Client: The target is a UPF0033 domain-containing protein from Magnetococcus, and my binder is an antibody Fv.

Target sequence: MTTQFALDHITPDHSVDASNLLCPMPILKAESAMMEVKRGGVLEVRATDRGITKDLPAWSDVNGHQFLGFKEEGNLFIGLVRKG

Starting design: VH: EVQLQESGPSLVKPSQTLSLTCSVTGDVESVSLSSWIRKFPGNKLEYMGYIKKDGSTNYHPSLKSRISITRDTSKNQYYLQLNSVTTEDTATYYCASGGDQVWGAGTTVTVSS VL: DIVLTQSPATLSVTPGDSVSLSCRASQSVSSALHWYQQKSHESPRLLIKYTIASLSGIPSRFSGSGSGTDFTLSINSVETEDFGMYFCQQVASGRRTFGGGTKLEIK

Folding the sequences together gives this model.
């Protein structure tokens, strides 16, 4: 499991803000944002809905991406996904 | 646009190995995961497994001892092998990609003596 | 294993009727539930992804709702081209599973 310290050293290529949105909206926004990311690039997904902690890894697996981990800042979940 | 086409035998004898090919054309670079699904007589669908770009696989537990999904990136082809088939493996076999958003037309395989 | 139970197994309607198809999961799949249509002699067609998101080209009469374990596909004013099989699929786990299907047929 990647620690928050290790994740802090990953610079995302694109970031999407899905805070204050309920599922499935964070995943749908992540899908749209991933279209702007080049293969091997990193997408950052910012969300407040706790459901993202299950949804983002599952979505990454289904679409052939690499889920890198979550950082937490207060009630904010910051997920990082490398485009496959 | 991505297109998928299944190919292989339409008739296989019990105890033999079923081998199918999925050929991918069009925007082949957009394919990051490919899967195999089958539809039994009686309209029941079974997700058989998938292979990712990095070669990692995930198989349905009931098939794990008999199934192999592989790929040849230079040919943009994905392969299904199912060993030791029985008549219960008679089905229409599909390949799919894009999170199962794009499906091939399917190929019907009958397992019979 | 996540089991998806679709009901009813068969739904007989007249064109113009509005209908709801049910899919229930044995454990929570959050919103990771897709709906497919399959007509005779065709491959399955993805209609709705992640409970609510229609794919491009899907008629607006199709809509999805639900979360967790209880999901519905609604068809407002069924048209003759809508008859066929409808399947739900969960994608919350790597062992994606399908429901048993609902056959939508003309009354």
């Amino acid at each position: 499991m990647t620690t928050q310290f290790a994740l802090d050293h990953i610079t995302p290529d694109h970031s999407v803000d899905a805070s204050n949105l309920l599922c499935p909206m964070p995943i749908l926004k992540a899908e749209s944002a991933m279209m702007e990311v080049k293969r091997g690039g990193v997408l950052e997904v910012r969300a407040t809905d706790r459901g993202i902690t299950k949804d983002l890894p599952a979505w990454s697996d289904v679409n052939g991406h690499q889920f890198l981990g979550f950082k937490e800042e207060g009630n904010l979940f910051i997920g990082l996904v490398r485009k496959g | 646009e991505v297109q998928l086409q299944e190919s292989g035998p339409s008739l296989v004898k019990p105890s033999q190995t079923l081998s199918l090919t999925c050929s991918v054309t069009g925007d082949v670079e957009s394919v990051s995961l490919s899967s195999w699904i089958r539809k039994f007589p009686g309209n029941k669908l079974e997700y058989m497994g998938y292979i990712k770009k990095d070669g990692s696989t995930n198989y349905h537990p009931s098939l794990k001892s008999r199934i192999s999904i592989t790929r040849d990136t230079s040919k943009n082809q994905y392969y299904l092998q199912l060993n030791s088939v029985t008549t219960e493996d008679t089905a229409t076999y599909y390949c799919a990609s894009g999170g199962d958003q794009v499906w091939g037309a399917g190929t019907t395989v009958t397992v019979s003596s | 294993d996540i089991v998806l139970t679709q009901s009813p197994a068969t739904l007989s309607v007249t064109p113009g009727d509005s209908v709801s198809l049910s899919c229930r999961a044995s454990q929570s799949v959050s919103s990771a539930l897709h709906w497919y249509q399959q007509k005779s002699h065709e491959s399955p067609r993805l209609l709705i992804k992640y409970t609510i998101a229609s794919l491009s080209g899907i008629p607006s009469r199709f809509s999805g709702s639900g979360s967790g374990t209880d999901f519905t596909l609604s068809i407002n004013s069924v048209e003759t081209e809508d008859f066929g099989m409808y399947f739900c699929q969960q994608v919350a786990s790597g062992r994606r599973t399908f429901g048993g299907g609902t056959k939508l047929e003309i009354k």

Where does the antibody sit?

Consultant: On a mostly helical site. The light chain covers target P24, I27, L28, E31, D55 and W59, while the heavy chain meets target D61 through G64, plus R39 and G84. Numbering is sequential along each chain, not an antibody scheme. All structures and outcomes here are computed predictions, not measurements.

Client: Each trial alters the best design so far, the template. Should heavy-chain G99I be considered a gain-of-binding variant?

Consultant: No, it is predicted to lose binding. This CDR-H3 glycine grazes target V62 and N63. Isoleucine only grazes N63, and heavy-chain L33 loses its packing against target V62. The branched side chain may disturb the local fit without adding anything useful.

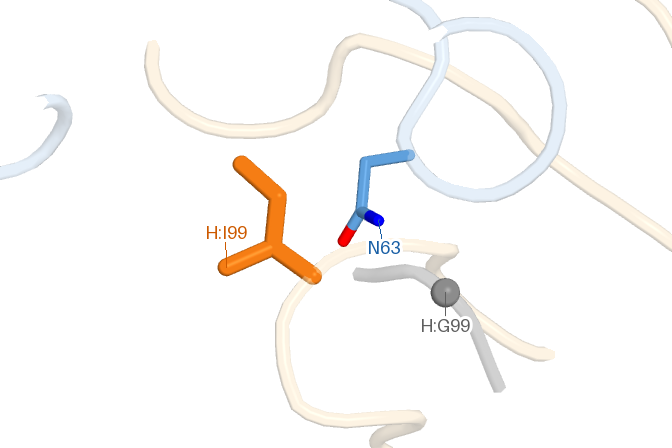
Heavy-chain G99I near target N63, with the old binder laid onto the new pose, the old side chain gray, the new one orange and the target's residues blue. Each close-up shows one of several predicted models, with close polar atoms joined by dashes; the text follows the consensus of the predictions, so the two can differ.

Client: Tell me whether heavy-chain K52Y gains or loses affinity.

Consultant: It loses a great deal of predicted affinity. In CDR-H2, the lysine lies against target D61 and forms a salt bridge with it. The tyrosine variant cannot be placed reliably on the target, plausibly because a neutral ring cannot replace that charge pairing.

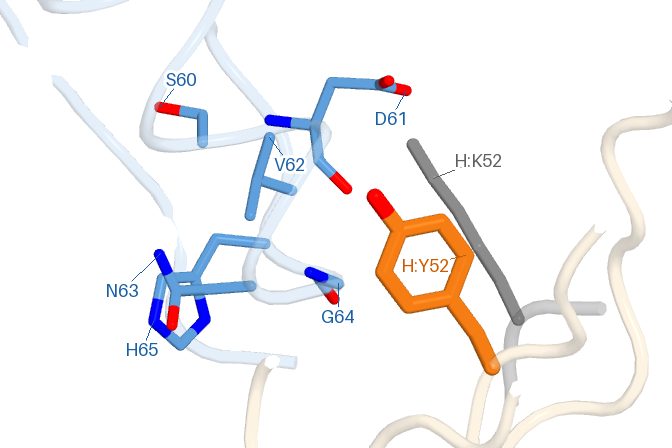
Heavy-chain K52Y laid onto the earlier design's pose, with target S60 through H65.

Client: Give me a call on light-chain Y50T+R96Y: keep, cut, or indifferent?

Consultant: Cut; modelled binding worsens sharply. Light-chain Y50 in CDR-L2 rests against target I27, L28, E31 and W59, and light-chain R96 in CDR-L3 against target V62. The variant has no dependable pose. Losing the broad aromatic contact could explain that, but this trial cannot separate the two changes.

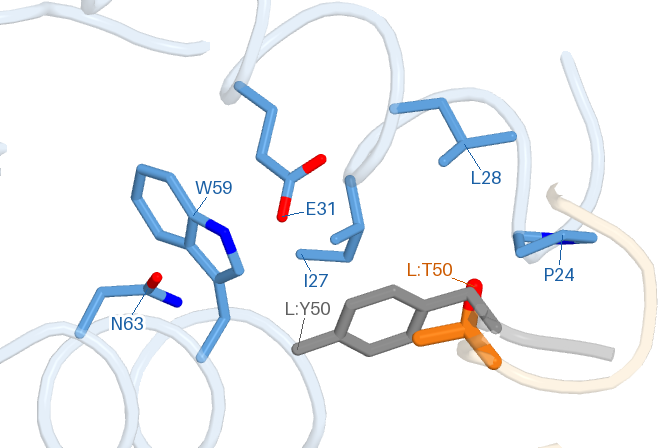
Light-chain Y50T laid onto the earlier design's pose, with target P24, I27, L28, E31, W59 and N63.

Client: Would light-chain S31V outcompete the template?

Consultant: No, it is predicted to lose. The CDR-L1 serine touches target P24, and valine reaches C23 as well. Elsewhere, heavy-chain L33 picks up target N63, but light-chain I52 loses target L28. That lost hydrophobic contact may outweigh the additions.

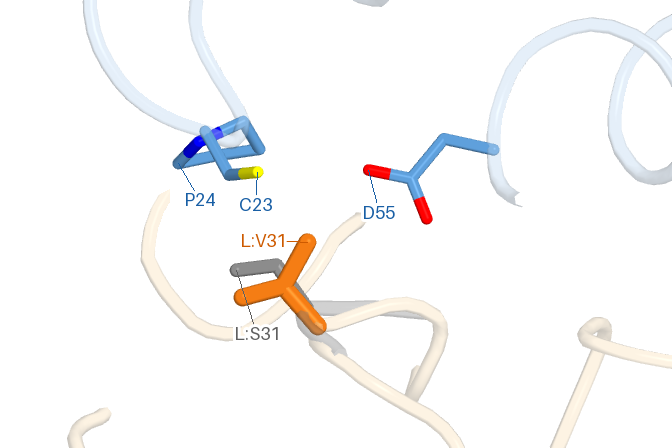
Light-chain S31V with target C23, P24 and D55.

Client: Is light-chain Y50I worth synthesizing if my goal is tighter binding?

Consultant: No, it is expected to bind far worse. Without the tyrosine against target I27, L28, E31 and W59, no trustworthy pose emerges. Isoleucine is hydrophobic too, so this patch seems to need something more specific, probably the reach and flat face of the ring.

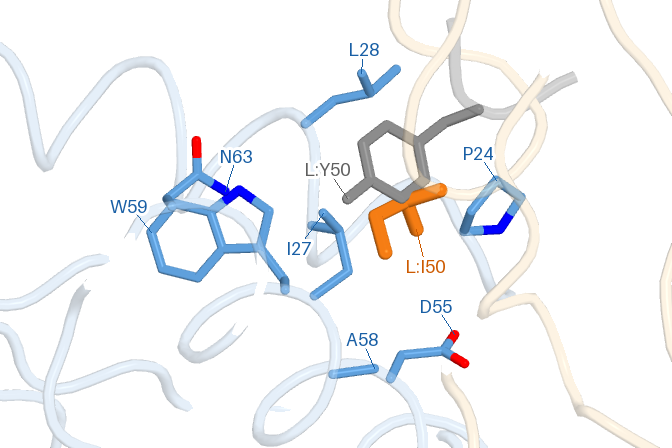
Light-chain Y50I with target residues including P24, I27, L28 and W59.

Client: Is heavy-chain Y50H expected to keep, gain or lose binding?

Consultant: It is expected to gain binding, and it becomes the template. This CDR-H2 tyrosine hydrogen-bonds to target D61, whereas histidine makes no lasting contact with the target. The contacts do not explain the gain.

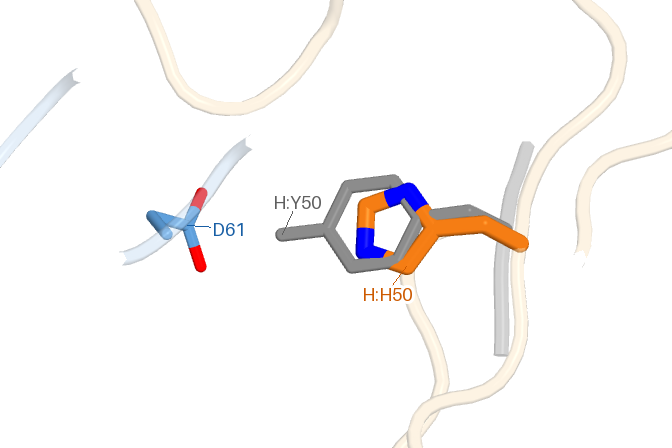
Heavy-chain Y50H with target D61.

Client: Should heavy-chain S32Y+L33Q count as a gain-of-binding variant?

Consultant: No, predicted binding falls. In CDR-H1, S32 hydrogen-bonds to the backbone of target N63 and nestles against G64 and G84. Tyrosine keeps G84 but trades the others for target R39. Heavy-chain L33 rests on target G64, while glutamine only brushes D61 and V62. The loop appears to sit less snugly, though either change could be responsible.

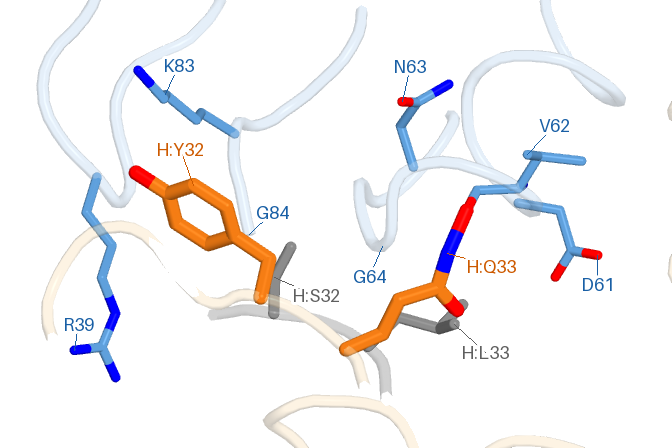
Heavy-chain S32Y+L33Q with target R39, D61 through G64, K83 and G84.

Client: Does light-chain K49N gain or lose affinity?

Consultant: It loses affinity in the prediction. This framework lysine forms a salt bridge with target E31. The shorter, neutral asparagine manages only a hydrogen bond, and light-chain Y50 also slips off target L28. A positive charge that reaches E31 seems worth preserving.

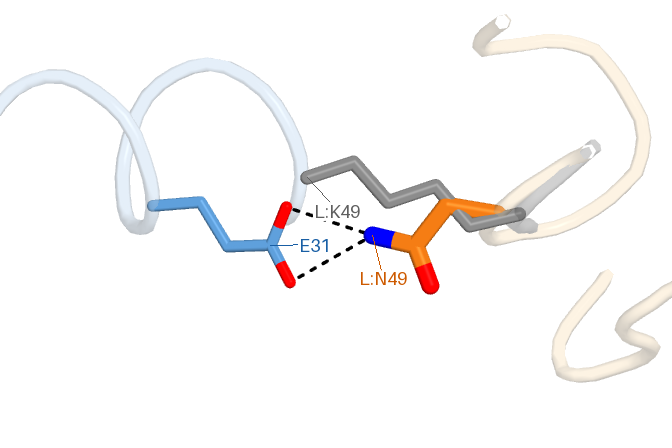
Light-chain K49N with target E31.

Client: Keep, cut, or indifferent on heavy-chain G99Y?

Consultant: Cut; computed binding worsens. Where glycine skims target V62 and N63, tyrosine presses against N63, and light-chain R96 gains a hydrogen bond to the backbone of target V62. Those additions do not account for the loss. Since isoleucine also fares worse, CDR-H3 may need glycine's small size or backbone freedom here.

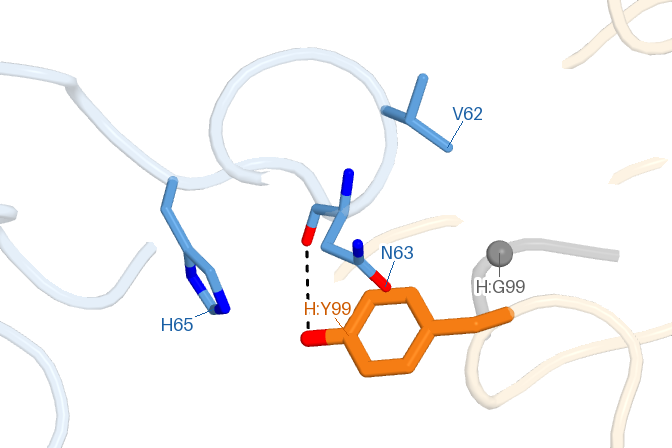
Heavy-chain G99Y with target V62, N63 and H65.

Client: Would light-chain A92L outcompete the template?

Consultant: Plausibly not; they are modelled as evenly matched, so the template stays. The CDR-L3 alanine lightly touches target A58, and the longer leucine lies against target K54. Contact with a flexible lysine side chain may simply be worth little.

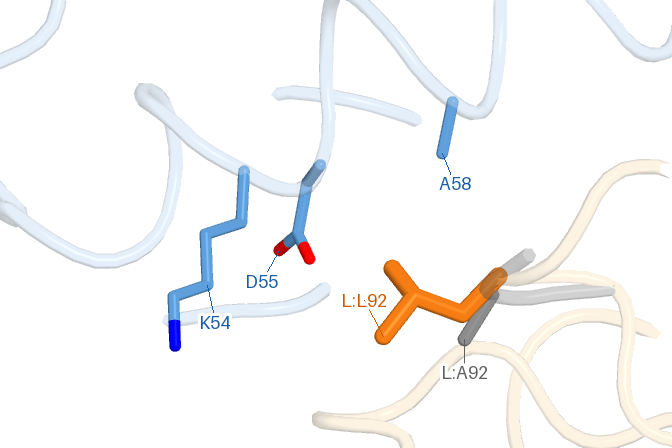
Light-chain A92L with target K54, D55 and A58.

Client: Is heavy-chain L33Q alone worth synthesizing for tighter binding?

Consultant: Probably not; predicted binding is about the same, and the change is left out. Leucine's packing against target G64 gives way to hydrogen bonds with the backbone of D61 and V62, apparently an even trade. This points to S32Y as the likely liability in heavy-chain S32Y+L33Q.

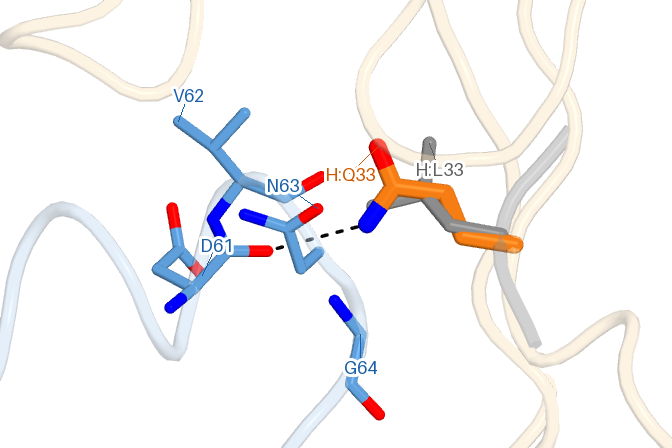
Heavy-chain L33Q with target D61, V62, N63 and G64.

Client: Should I expect heavy-chain S32Y + light-chain G94L to keep, gain or lose binding?

Consultant: Expect a large loss. The tyrosine contacts target G64, H65 and G84, but again lacks serine's hydrogen bond to the N63 backbone. In CDR-L3, leucine presses on target D61, which glycine hardly reaches. A greasy group beside that carboxylate may compound the cost of replacing serine, but its share is not isolated.

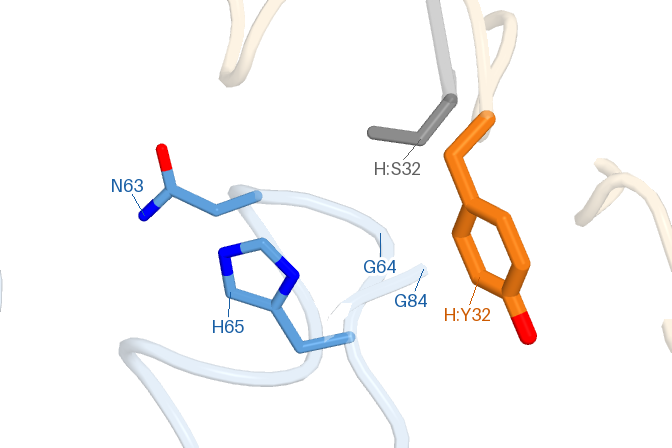
Heavy-chain S32Y with target N63, G64, H65 and G84.

Client: Should heavy-chain L33P be considered a gain-of-binding variant?

Consultant: No, it is modelled to lose binding. Proline touches target V62 and N63 as well as G64, which leucine already meets. However, neighbouring heavy-chain S32 loses its hydrogen bond to target N63 and its packing against G64 and G84. Proline's constrained backbone probably pulls that serine out of place.

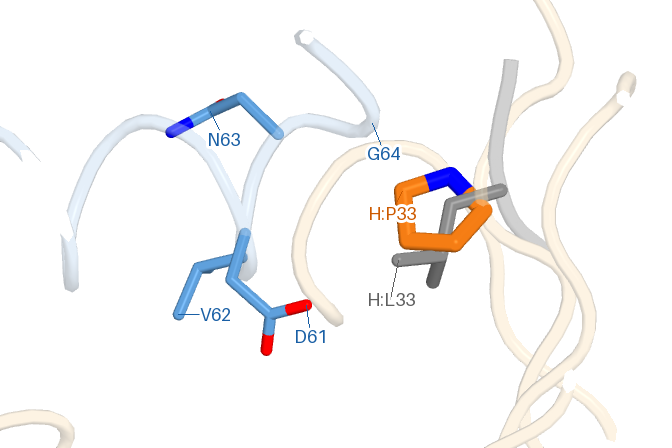
Heavy-chain L33P with target D61, V62, N63 and G64.

Client: Tell me whether light-chain A32M gains or loses affinity.

Consultant: It gains predicted affinity and joins heavy-chain Y50H in the template. The CDR-L1 alanine has no consistent target contact, whereas methionine reaches target D55, A58 and W59. Its long, flexible, nonpolar side chain plausibly fills unused space against the helix. Heavy-chain Q101 and light-chain Y50 also gain hydrogen bonds to target E31, with that tyrosine packing against it too.

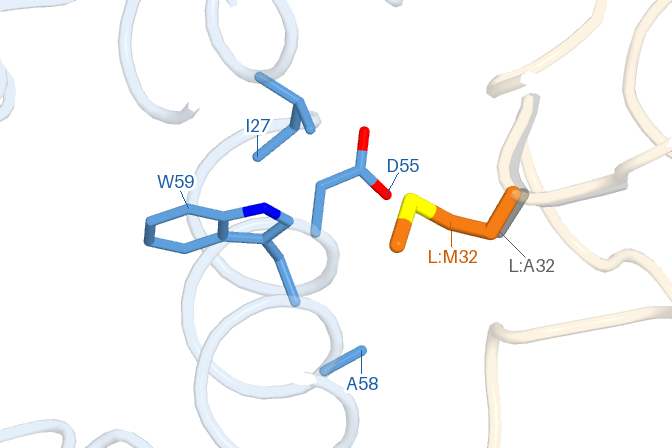
Light-chain A32M with target I27, D55, A58 and W59.

Client: What is your call on light-chain Y50K: keep, cut, or indifferent?

Consultant: Cut; predicted binding is far worse. In this template the tyrosine lies against target P24, I27, L28, E31 and W59, hydrogen-bonding to E31 and W59. Lysine could in principle pair with E31, yet the variant has no reliable placement. Like threonine and isoleucine, it lacks the hydroxyl-tipped ring that seems to suit this patch.

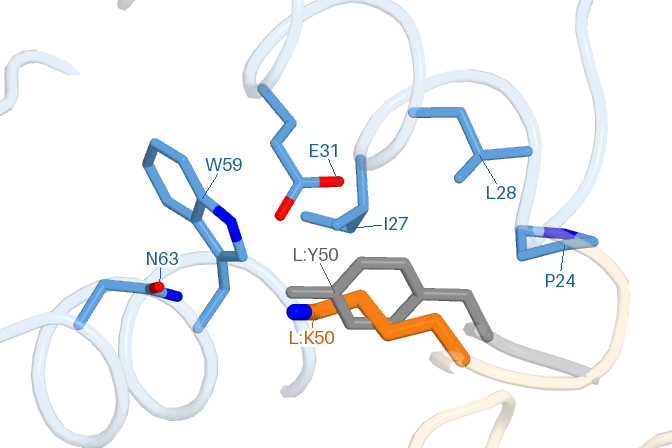
Light-chain Y50K with target P24, I27, L28, E31, W59 and N63.

Client: Would light-chain G94D outcompete the template?

Consultant: Plausibly not; the predictions put them about level, and glycine stays. Both residues only skim target D61. Two nearby carboxylates might repel, but this contact is perhaps too marginal to matter.

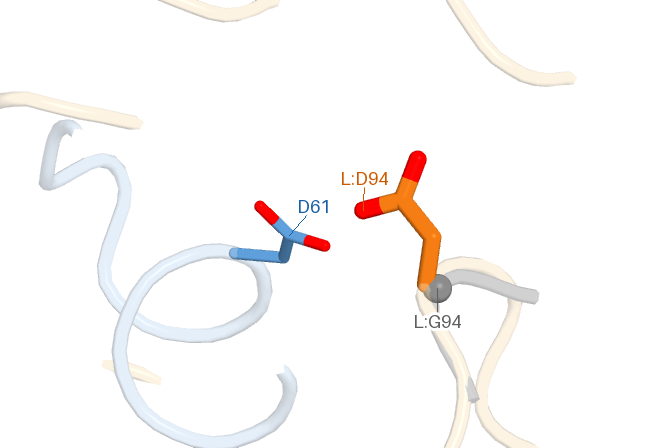
Light-chain G94D with target D61.

Client: If I want tighter binding, is heavy-chain G98T worth making?

Consultant: Probably not; computed binding looks unchanged, so the template stands. At this CDR-H3 position, both residues just brush target N63. Light-chain Y50 gains a hydrogen bond to target N63 while heavy-chain Q101 loses its bond to target E31, and the effects may cancel.

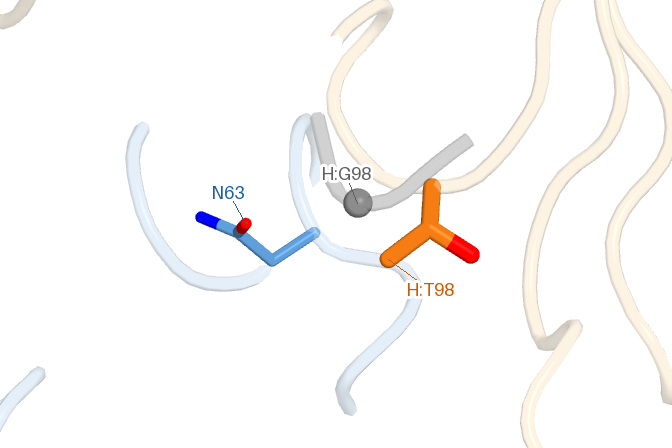
Heavy-chain G98T with target N63.

Client: Is heavy-chain L33T+K53Y expected to keep, gain or lose binding?

Consultant: It is expected to gain, and both changes carry forward. Threonine keeps leucine's contact with target G64 and adds N63. In CDR-H2, K53 holds a positive charge near target R39, whereas tyrosine lies against that arginine, plausibly replacing repulsion with favorable packing.

The surroundings adjust too. Heavy-chain S32 moves its hydrogen bond from the backbone of target N63 to that of G84, and heavy-chain K52 gains packing against target D61 and G64. Light-chain M32 loses target A58, and light-chain R96 loses a hydrogen bond to the backbone of target V62. Neither change is tried alone, so the credit belongs to the pair.

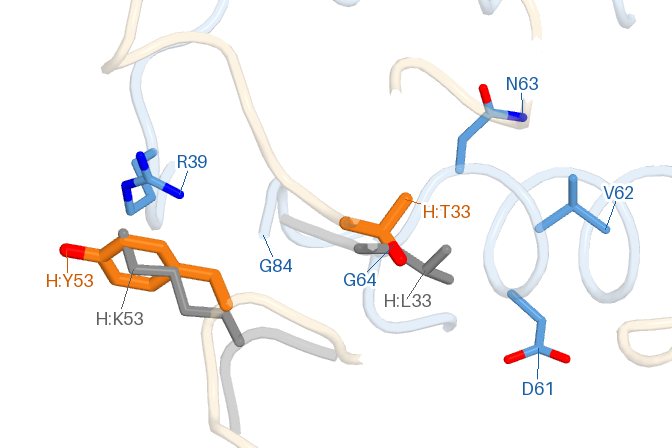
Heavy-chain L33T+K53Y with target R39, D61 through G64, and G84.

Client: Which design is best overall?

Consultant: The one with heavy-chain L33T+Y50H+K53Y and light-chain A32M. It is predicted to bind far better than the starting design, and its interface is modelled with confidence.

Final design: VH: EVQLQESGPSLVKPSQTLSLTCSVTGDVESVSTSSWIRKFPGNKLEYMGHIKYDGSTNYHPSLKSRISITRDTSKNQYYLQLNSVTTEDTATYYCASGGDQVWGAGTTVTVSS VL: DIVLTQSPATLSVTPGDSVSLSCRASQSVSSMLHWYQQKSHESPRLLIKYTIASLSGIPSRFSGSGSGTDFTLSINSVETEDFGMYFCQQVASGRRTFGGGTKLEIK

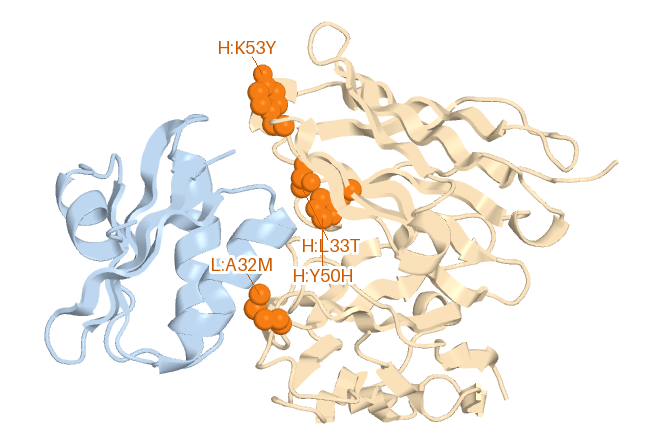
The whole final complex, with the target pale blue, the binder pale orange and the side chains that differ from the start as orange spheres.

Client: What does this target want from a binder?

Consultant: The predictions favor tyrosine at light-chain 50, covering target P24, I27, L28 and W59 and hydrogen-bonding to E31 and W59. Beside it, they favor a long nonpolar side chain, methionine, at light-chain 32, against target I27, D55 and W59. They also favor lysines at light-chain 49 and heavy-chain 52, forming salt bridges with target E31 and D61 respectively.

Near target G64 and G84, they prefer a small hydrogen-bond donor, serine, at heavy-chain 32. Threonine at heavy-chain 33 and tyrosine at heavy-chain 53 are favored together, the latter replacing a positive charge beside target R39. Histidine beats tyrosine at heavy-chain 50 for reasons that remain unclear.

They argue against nonaromatic replacements at light-chain 50, neutralizing either salt-bridging lysine, bulk at heavy-chain 32 or 99, proline at heavy-chain 33 and valine at light-chain 31. Added contacts alone are a poor guide, since several changes touch more of the target while predicted binding stays flat or falls.